# Side-chain changes in a minibinder against an Anaplasma DsbD domain protein

The target was an Anaplasma protein containing the N-terminal domain of the thiol:disulfide interchange protein DsbD. Its site combined a largely hydrophobic helix near the start of the chain with strands and loops bearing both nonpolar and charged side chains.

Target sequence: MCDMRLPMGTFMRLAALQFSLLLCCVSAAHAADSGKYLNHVNTKVDVGSVSGNVVNAAVTFDVESGWHICAKEPGDTGMPTVFSFESEEVKEHTIHWPKHSEIVDKAADKTLKSNVYSGTVVFPVKLEVAEGVRHVRLNVSFAACGPSCVPQSRVLTIDVPEQGFENGTVLDLIDEWKNR

The starting design, a helical minibinder of 73 residues: SELDDFYYEMQKIAYKVFPGDLNLLEVFLNVFLYQFIKLFAIMFPEYSEEQVKEIRKRLKKMQEEFVKEVRSQ

Co-folded model of the target and the binder:
């Protein structure tokens, strides 16, 4: 005779334990020096050009070997990387998401597919900045996954240069990653 | 179902921890869903890949609705 109550009850207790451990992990990460415990993923932003109220920038993620972050459409696992801006600073934005890789996580003979980025990945960003704004805050939220997954966030400040600014090196990087 | 009720309650508990940081809450819930489904697949091998994917889709939809609700205040 099959006892279905025991497996489901045991599952929920283990799931609650996982929830509690994850919560503790996030709390510890929040309390620690962000540079030390966040060495799995480094982020930066570089401005390529300013024309009118339009800013073209490159957001770079340097992901530690053995770790990854997820694409906009993360696949079966549902852990997307999210970019957000304050509406009073940015009227419109467009993120170019380079081609991602697919990984397979097997759990008890079941296949879960994830769309990921590893190593260095650059997201070209086009912003329509509100009039008079000289500093734009970019909030990035993501999960860094390796042996485990760690929810993380960053606030990146984009200093808007003077009208007509161009940085050829950054523009070349933007062009390169738009074709990836 | 009993699974859905449990998951919904976990979302409410998570919200109490991150009420002022909704982006981090959303990432946290996404990570939890991943771990939850992985554990489910391990503990219930009689479920097919398609059945597990359907459970994930259902819970993901619930989570998206939850996040929209809390963001709208």
């Amino acid at each position: 005779m099959c006892d279905m109550r025991l497996p489901m009850g045991t599952f929920m207790r283990l799931a609650a334990l996982q929830f509690s451990l994850l919560l503790c992990c996030v709390s510890a990460a929040h309390a620690a020096d962000s540079g030390k415990y966040l060495n799995h993923v480094n982020t930066k932003v570089d401005v390529g050009s300013v024309s009118g109220n339009v800013v073209n920038a490159a957001v770079t993620f340097d992901v530690e070997s053995g770790w990854h972050i997820c694409a906009k459409e993360p696949g079966d696992t549902g852990m997307p990387t999210v970019f957000s801006f304050e509406s009073e600073e940015v009227k419109e934005h467009t993120i170019h998401w380079p081609k991602h890789s697919e990984i397979v996580d097997k759990a008890a003979d079941k296949t879960l597919k994830s769309n990921v980025y590893s190593g260095t990945v650059v997201f070209p960003v086009k912003l329509e900045v509100a009039e008079g704004v000289r500093h734009v805050r970019l909030n990035v939220s993501f999960a860094a996954c390796g042996p485990s997954c760690v929810p993380q966030s960053r606030v990146l400040t984009i200093d808007v240069p003077e009208q007509g600014f161009e940085n050829g090196t950054v523009l070349d990087l933007i062009d390169e990653w738009k074709n990836r | 179902s009993e699974l859905d009720d449990f998951y919904y309650e976990m979302q409410k508990i998570a919200y109490k921890v991150f009420p002022g940081d909704l982006n981090l809450l959303e990432v946290f819930l996404n990570v939890f869903l991943y771990q939850f489904i992985k554990l489910f697949a391990i503990m219930f091998p009689e479920y097919s890949e398609e059945q597990v994917k359907e459970i994930r889709k259902r819970l993901k939809k619930m989570q998206e609705e939850f996040v929209k609700e809390v963001r709208s205040q």

Binder helices 1 and 2 lay against the target helix around F11, F19 and L23. Helix 2 also reached target M79, C149 and P151, while helix 3 met target D76 and K110. Nothing here was measured; every structure and outcome was computed. Each mutant was made from the best design so far, the incumbent, and compared with it.

## V31L and I42W

Both changes fell in helix 2, where binder V31 sat among target L22, M79, C149 and P151, and binder I42 rested on target A107 and A108. Bearing both substitutions, the binder was predicted to bind less strongly, and the starting design stayed.

Leucine kept valine's partners, but tryptophan found no steady contact, and binder Y34 lost target M79 and C149. This mutant alone could not apportion the blame.

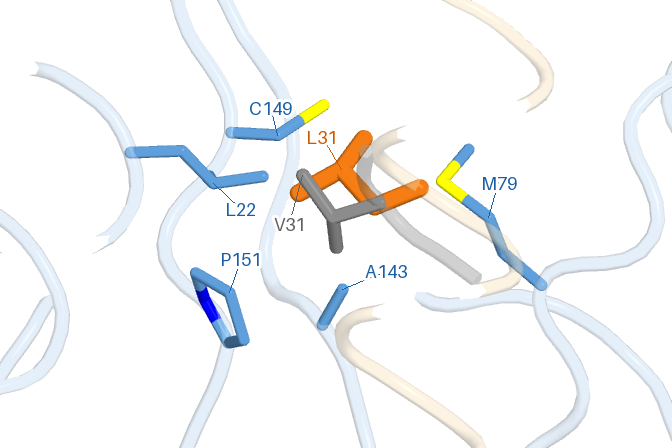
V31L beside target L22, M79, C149 and P151, with the old side chain gray, the new one orange and target residues blue. In every panel, a dashed line is a polar contact in that particular model; the text counts only contacts that most of the models share.

## N23T and Q35F

In helix 2, binder N23 hydrogen-bonded to target S84, and binder Q35 grazed target Q18 and L22. In the model, the pair rendered the binder far less sticky toward the target, and it was dropped.

No reliable bound arrangement emerged. A lost hydrogen bond or crowding by the new ring might have contributed, but there were no contacts to check either idea against.

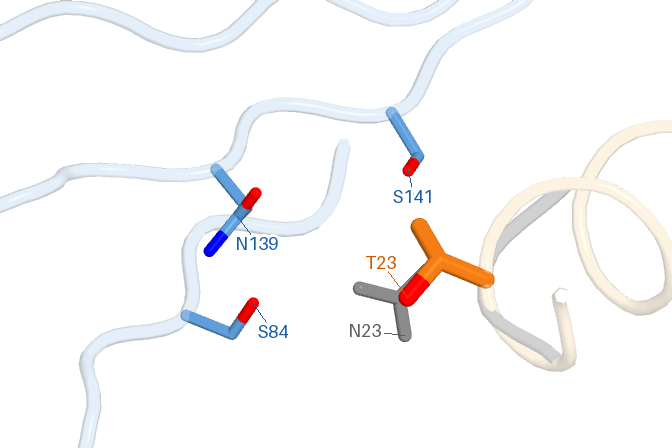
N23T, overlaid on the incumbent's pose, with target S84, N139 and S141.

## F32D

Binder F32, midway along helix 2, leaned on target F19. The computed interface with aspartate there was likely far worse than that of the incumbent, which remained.

The mutant could not be placed on the target with confidence. Replacing an aromatic ring with a small carboxylate probably both removed packing and put a charge in oily surroundings, where shedding water is costly.

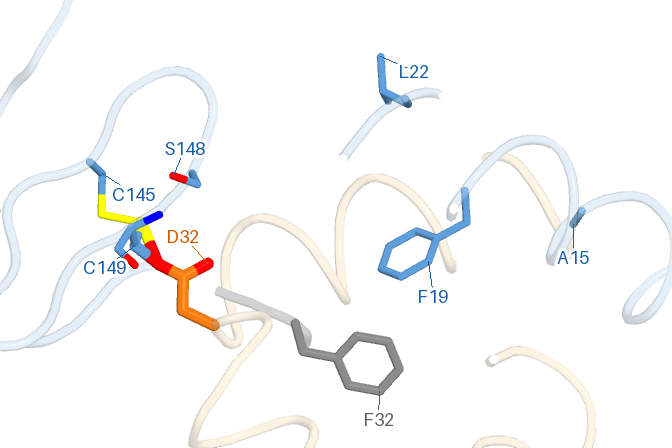
F32D with target A15, F19, L22 and C149.

## Y34E

Binder Y34, in helix 2, lay against target T77, M79 and C149 and hydrogen-bonded to target D105. If glutamate took its place, the binder was expected to bind worse, so tyrosine stayed.

Glutamate still touched target T77 and M79 but lost the other two partners, and binder K38 left target A107. Repulsion from the acidic target D105 was a plausible cause.

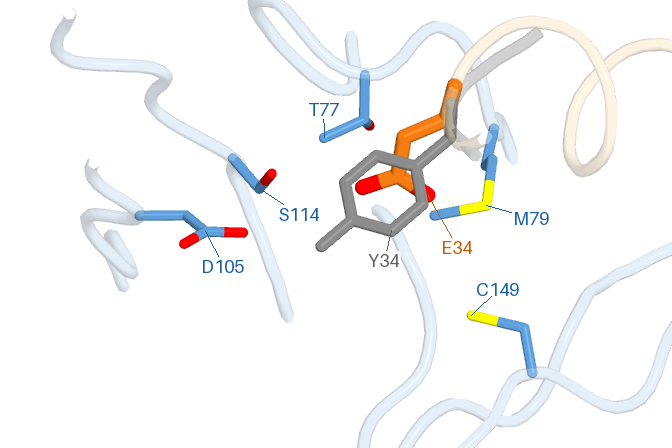
Y34E with target T77, M79, D105 and C149.

## V31L

This time only binder V31 changed, in its pocket of target L22, M79, C149 and P151. The prediction marked V31L as probably a worse binder, and it was not kept.

Leucine reached the same four residues, yet binder Y34 again lost target M79 and C149, and binder K38 lost target A107. The longer side chain apparently disturbed its neighbors in a space that valine already filled. It was therefore unfavorable even without I42W.

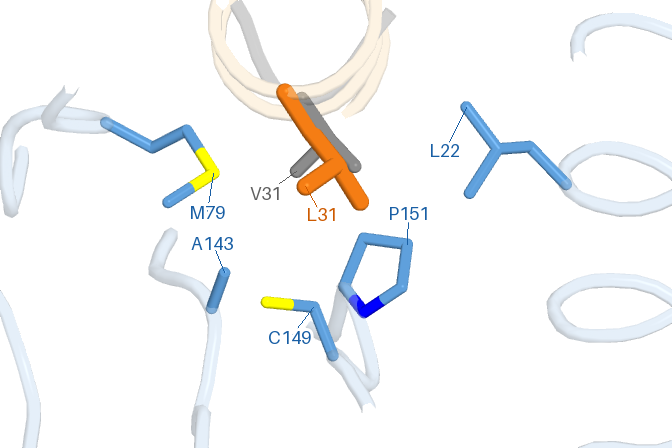
V31L with target L22, M79, A143, C149 and P151.

## Y34T and I42F

Binder Y34 spanned target T77, M79, D105 and C149, while binder I42 covered target A107 and A108. Engineered into the incumbent, the two changes roughly preserved predicted binding and were not adopted.

Threonine touched target T77 and hydrogen-bonded to its backbone, whereas phenylalanine only brushed target A108. Binder Q35 gained target Q18, and binder K60 lost its bond to the backbone of target G78. The gains may have offset the losses; in this pairing, at least, position 34 needed no ring.

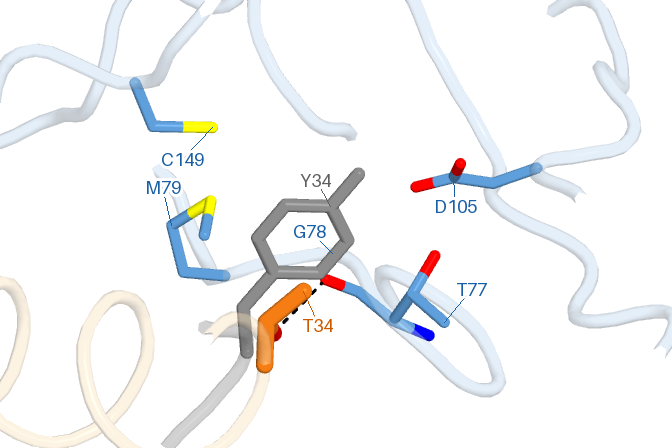
Y34T with target T77, G78, M79 and D105.

## V27Y

Binder V27, in helix 2, faced target strand residues S141, F142, A143 and P151. Carrying tyrosine there, the binder was predicted to hold the target less strongly, and valine remained.

Tyrosine made backbone hydrogen bonds to target F142 and A143. However, binder L24 moved from target P151 and Q152 to target V26 and H30, and binder N30 lost target M79. The bulky ring seemed to displace this end of the helix, at a cost the new bonds did not repay.

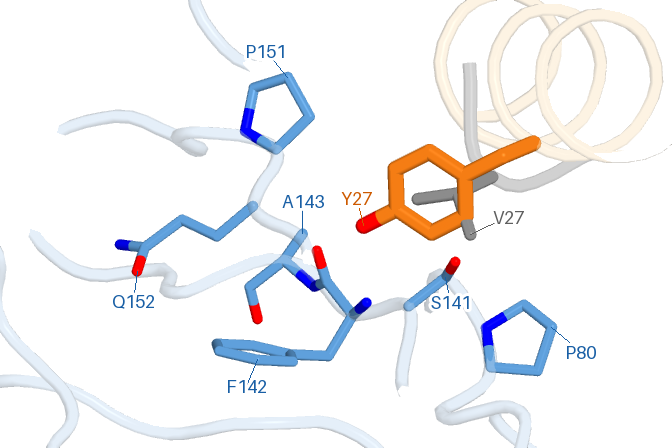
V27Y with target S141, F142, A143 and P151.

## Y34K and K53E

Binder Y34 bonded to target D105 and packed near it, while binder K53, in helix 3, formed a salt bridge with target D76. Together the changes made the modelled binder less sticky, and both were discarded.

Lysine only skimmed target M79 and C149. The new glutamate paired with target K110 instead of D76, and binder R56 also lost target D76. Either poor packing at 34 or release of that target loop could have explained the decline.

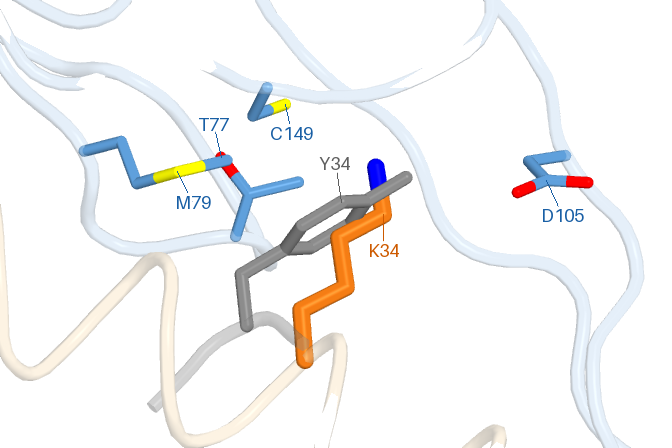
Y34K with target T77, M79, D105 and C149.

## I13L

Binder I13, in helix 1, was one of several nonpolar residues surrounding target F19. With leucine, the predicted interface was likely far better than the incumbent's, and this mutant became the new incumbent.

Leucine touched the same ring. Elsewhere, binder L24 gained target V26 and binder F6 lost target A16, shifts too modest to explain so large a gain. Leucine suits helices better than the β-branched isoleucine, so it may have steadied helix 1 or fitted the ring more closely.

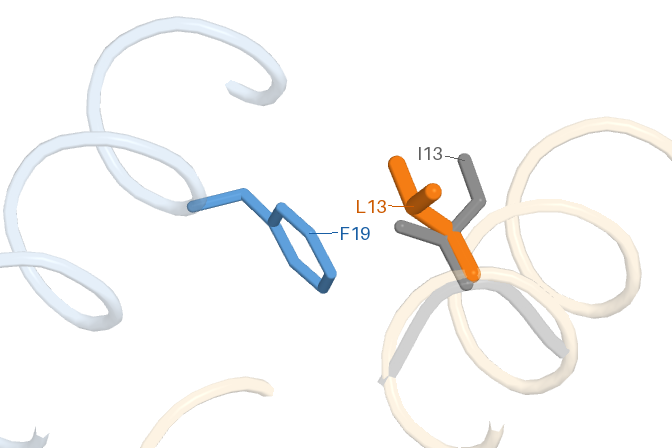
I13L with target F19.

## F28I

Binder F28, in helix 2, stretched across target F19, L22, L23 and V26. If shortened to isoleucine, it was expected to give worse binding, and the incumbent kept phenylalanine.

Isoleucine reached only target V26 and P151, and binder V17 lost target L23. New contacts elsewhere, including binder F18 with target S27, did not compensate. The broad ring was probably needed to cover successive turns of the target helix.

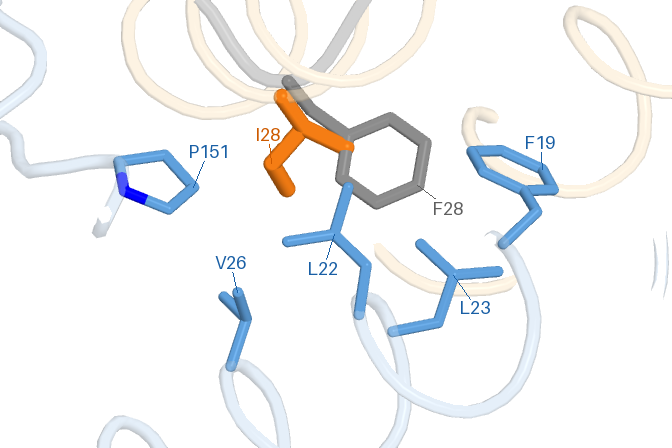
F28I with target F19, L22, L23, V26 and P151.

## R56V

Binder R56, in helix 3, lay against target D76 and hydrogen-bonded to its backbone. By prediction, R56V was probably a neutral change, leaving the incumbent in place.

Valine scarcely reached target D76, while binder K38 added packing against target D105 and binder E49 bonded to the backbone of target T111. Arginine's bond was perhaps worth little, as is common where water competes, or the new contacts replaced it.

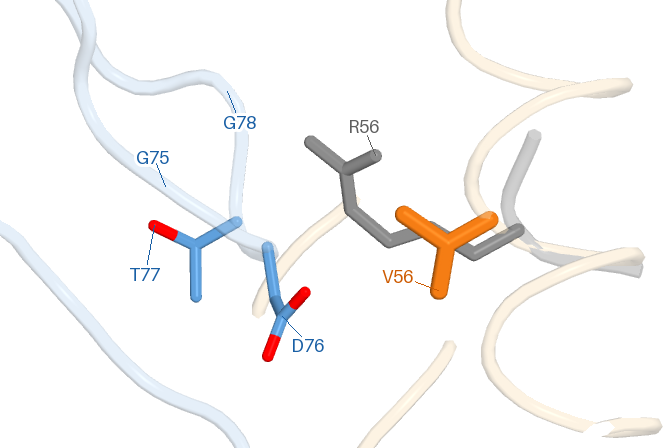
R56V with target G75, D76, T77 and G78.

## L3G and L39Q

Binder L3, in helix 1, touched target F11, and binder L39, in helix 2, nestled among target F11, L14, A15 and Q18. Built into the incumbent, these changes loosened computed binding and were dropped.

Glycine made only glancing contact with target M12, and glutamine kept target F11 and Q18 but lost L14 and A15. Both changes removed nonpolar surface, and glycine can also fray a helix, so either might have been responsible.

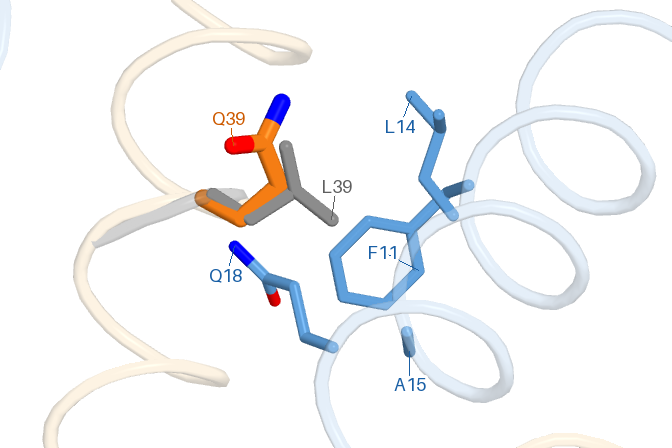
L39Q with target F11, L14, A15 and Q18.

## M10L and V27Y

Binder M10, in helix 1, rested on target F19, and binder V27 on target S141, F142, A143 and P151. With both substitutions, the binder was predicted to bind far less strongly, and neither was retained.

The model gave no trustworthy placement from which to read contacts. V27Y had already been unfavorable alone, but before I13L was present, so the steeper fall could not be pinned on M10L.

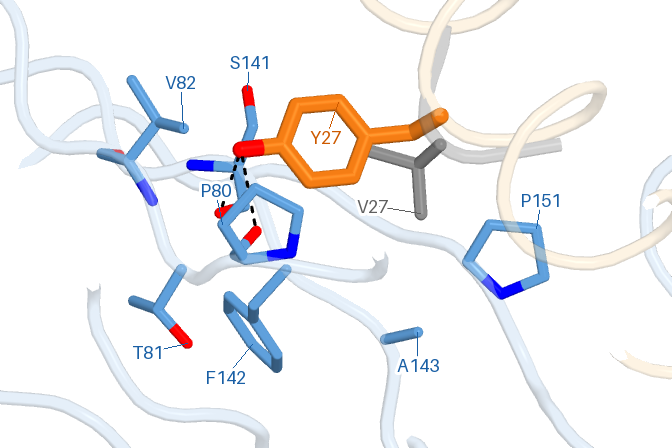
V27Y with target P80, S141, F142, A143 and P151.

## V17R and V27A

Binder V17, at the end of helix 1, touched target L23, while binder V27 met target S141, F142, A143 and P151. The two changes rendered the modelled binder stickier toward the target, and both joined I13L in a new incumbent.

Arginine still lay against target L23, presumably through its aliphatic stem, and alanine touched only target P151. Binder F6 regained target A16, and binder E49 hydrogen-bonded to target T111. A smaller residue at 27 may have let the helix settle, consistent with tyrosine's poor showing, but neither change was tried alone.

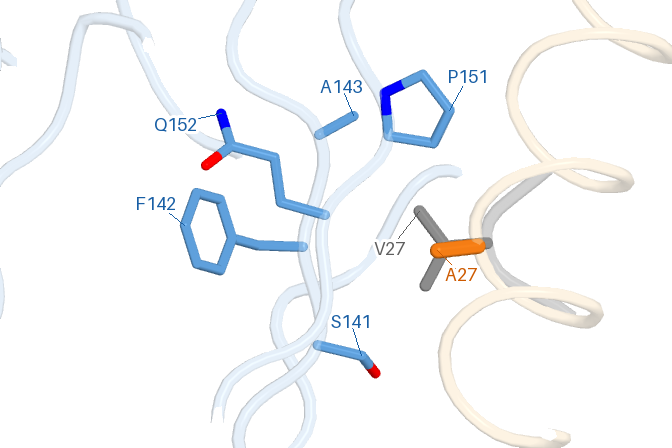
V27A with target S141, F142, A143 and P151.

## Y34W

Binder Y34 now contacted target L112 as well as T77, M79 and C149, and still bonded to target D105. The computed interface with tryptophan was likely about equal to the incumbent's, so tyrosine stayed.

Tryptophan lay against target T77, M79 and D105 without the hydrogen bond. Binder K53 formed a salt bridge with target D76, and binder E49 traded its bond to target T111 for packing. Taken with the earlier mutants, this suggested that position 34 tolerated differences in size more readily than a charge.

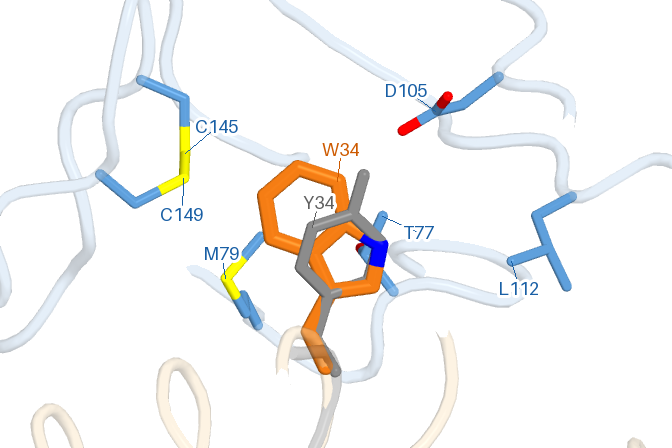
Y34W with target T77, M79, D105, L112 and C149.

## P45E

Binder P45, in the loop between helices 2 and 3, had only marginal contact with target K110. If glutamate replaced it, the binder was expected to bind about equally well, and the incumbent stood.

Glutamate reached target A108 but formed no salt bridge, and binder K38 lost target A107. These small shifts at the rim may have cancelled out.

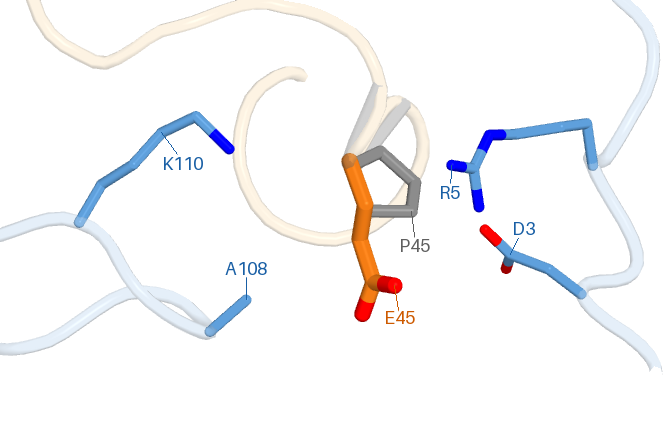
P45E with target D3, R5, A108 and K110.

## R56K

Binder R56 still touched target D76 and bonded to its backbone. The model marked lysine there as probably neutral, and it was not carried forward.

Lysine kept the hydrogen bond but lost the packing. Since valine had also been tolerated without that bond, this position probably contributed little.

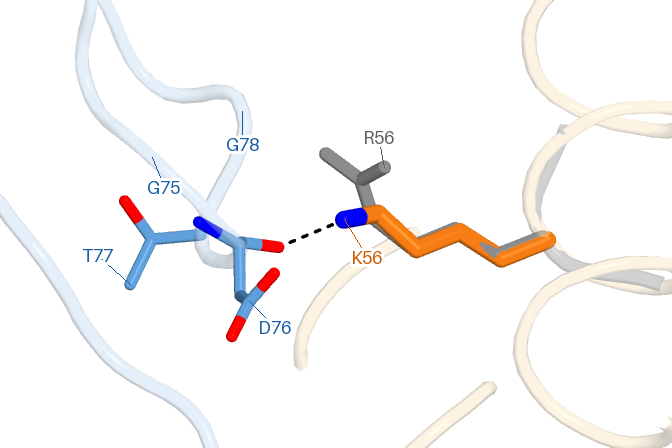
R56K with target G75, D76, T77 and G78.

## K38Y and Y47F

Binder K38, in helix 2, formed a salt bridge with target D105 and touched target A107 and L112. Binder Y47, in the following loop, bonded through its backbone to target K110. Introduced into the incumbent, the pair left predicted binding about the same and was not kept.

The new tyrosine held target A107 and exchanged the salt bridge for a bond to the backbone of target K106, which may have compensated. Phenylalanine retained the bond to target K110, which needed no side-chain hydroxyl. Binder E49 lost its bond to target T111.

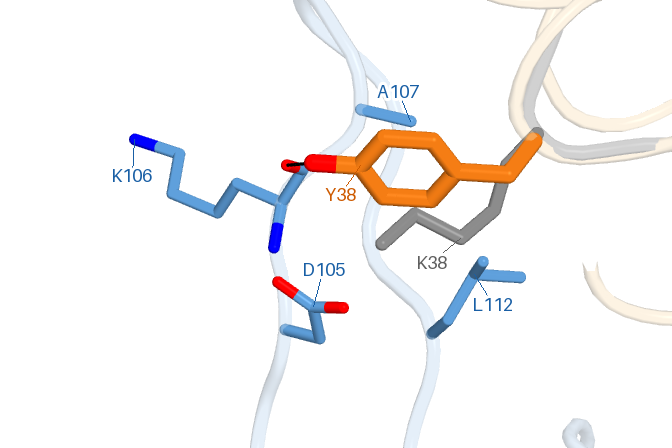
K38Y with target D105, K106, A107 and L112.

## The final design

The best design carried I13L, V17R and V27A, and was predicted to bind far better than the start, with a confidently modelled interface.

Final sequence: SELDDFYYEMQKLAYKRFPGDLNLLEAFLNVFLYQFIKLFAIMFPEYSEEQVKEIRKRLKKMQEEFVKEVRSQ

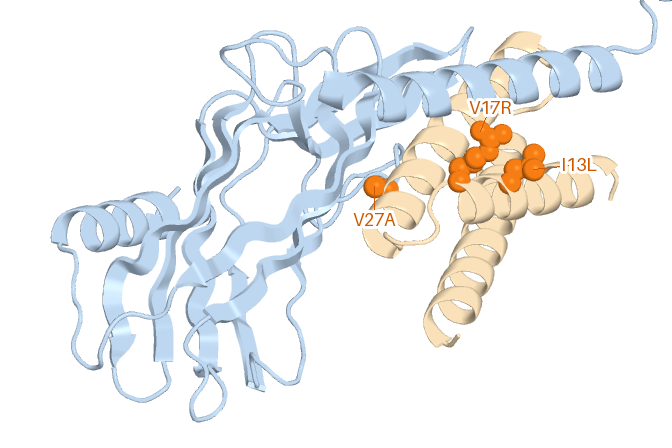
The final complex, with the target pale blue, the binder pale orange and the side chains changed by I13L, V17R and V27A as orange spheres.

## What this target wanted from a binder

The predictions favored close hydrophobic cover of the target helix. Binder M10, L13, A14, F28 and F32 surrounded target F19, with leucine preferred over isoleucine at 13 and phenylalanine over the replacements tried at 28 and 32. Binder L3, F36, L39, F40, M43 and F44 enclosed target F11, though only L3 and L39 were varied, and only together.

Against the target strands, the predictions favored compact residues: valine at binder position 31, and alanine at 27 when paired with arginine at 17. Position 34 accepted uncharged side chains, namely tyrosine, tryptophan or, alongside I42F, threonine. Binder positions 38, 45, 47 and 56 tolerated the changes tried without benefit.

The predictions argued against extra bulk at binder positions 27 and 31, acidic residues at 32 and 34, and stripping nonpolar surface from the face that met the target helix. Added hydrogen bonds did not reliably improve predicted binding, and the fit of the nonpolar core appeared to matter more.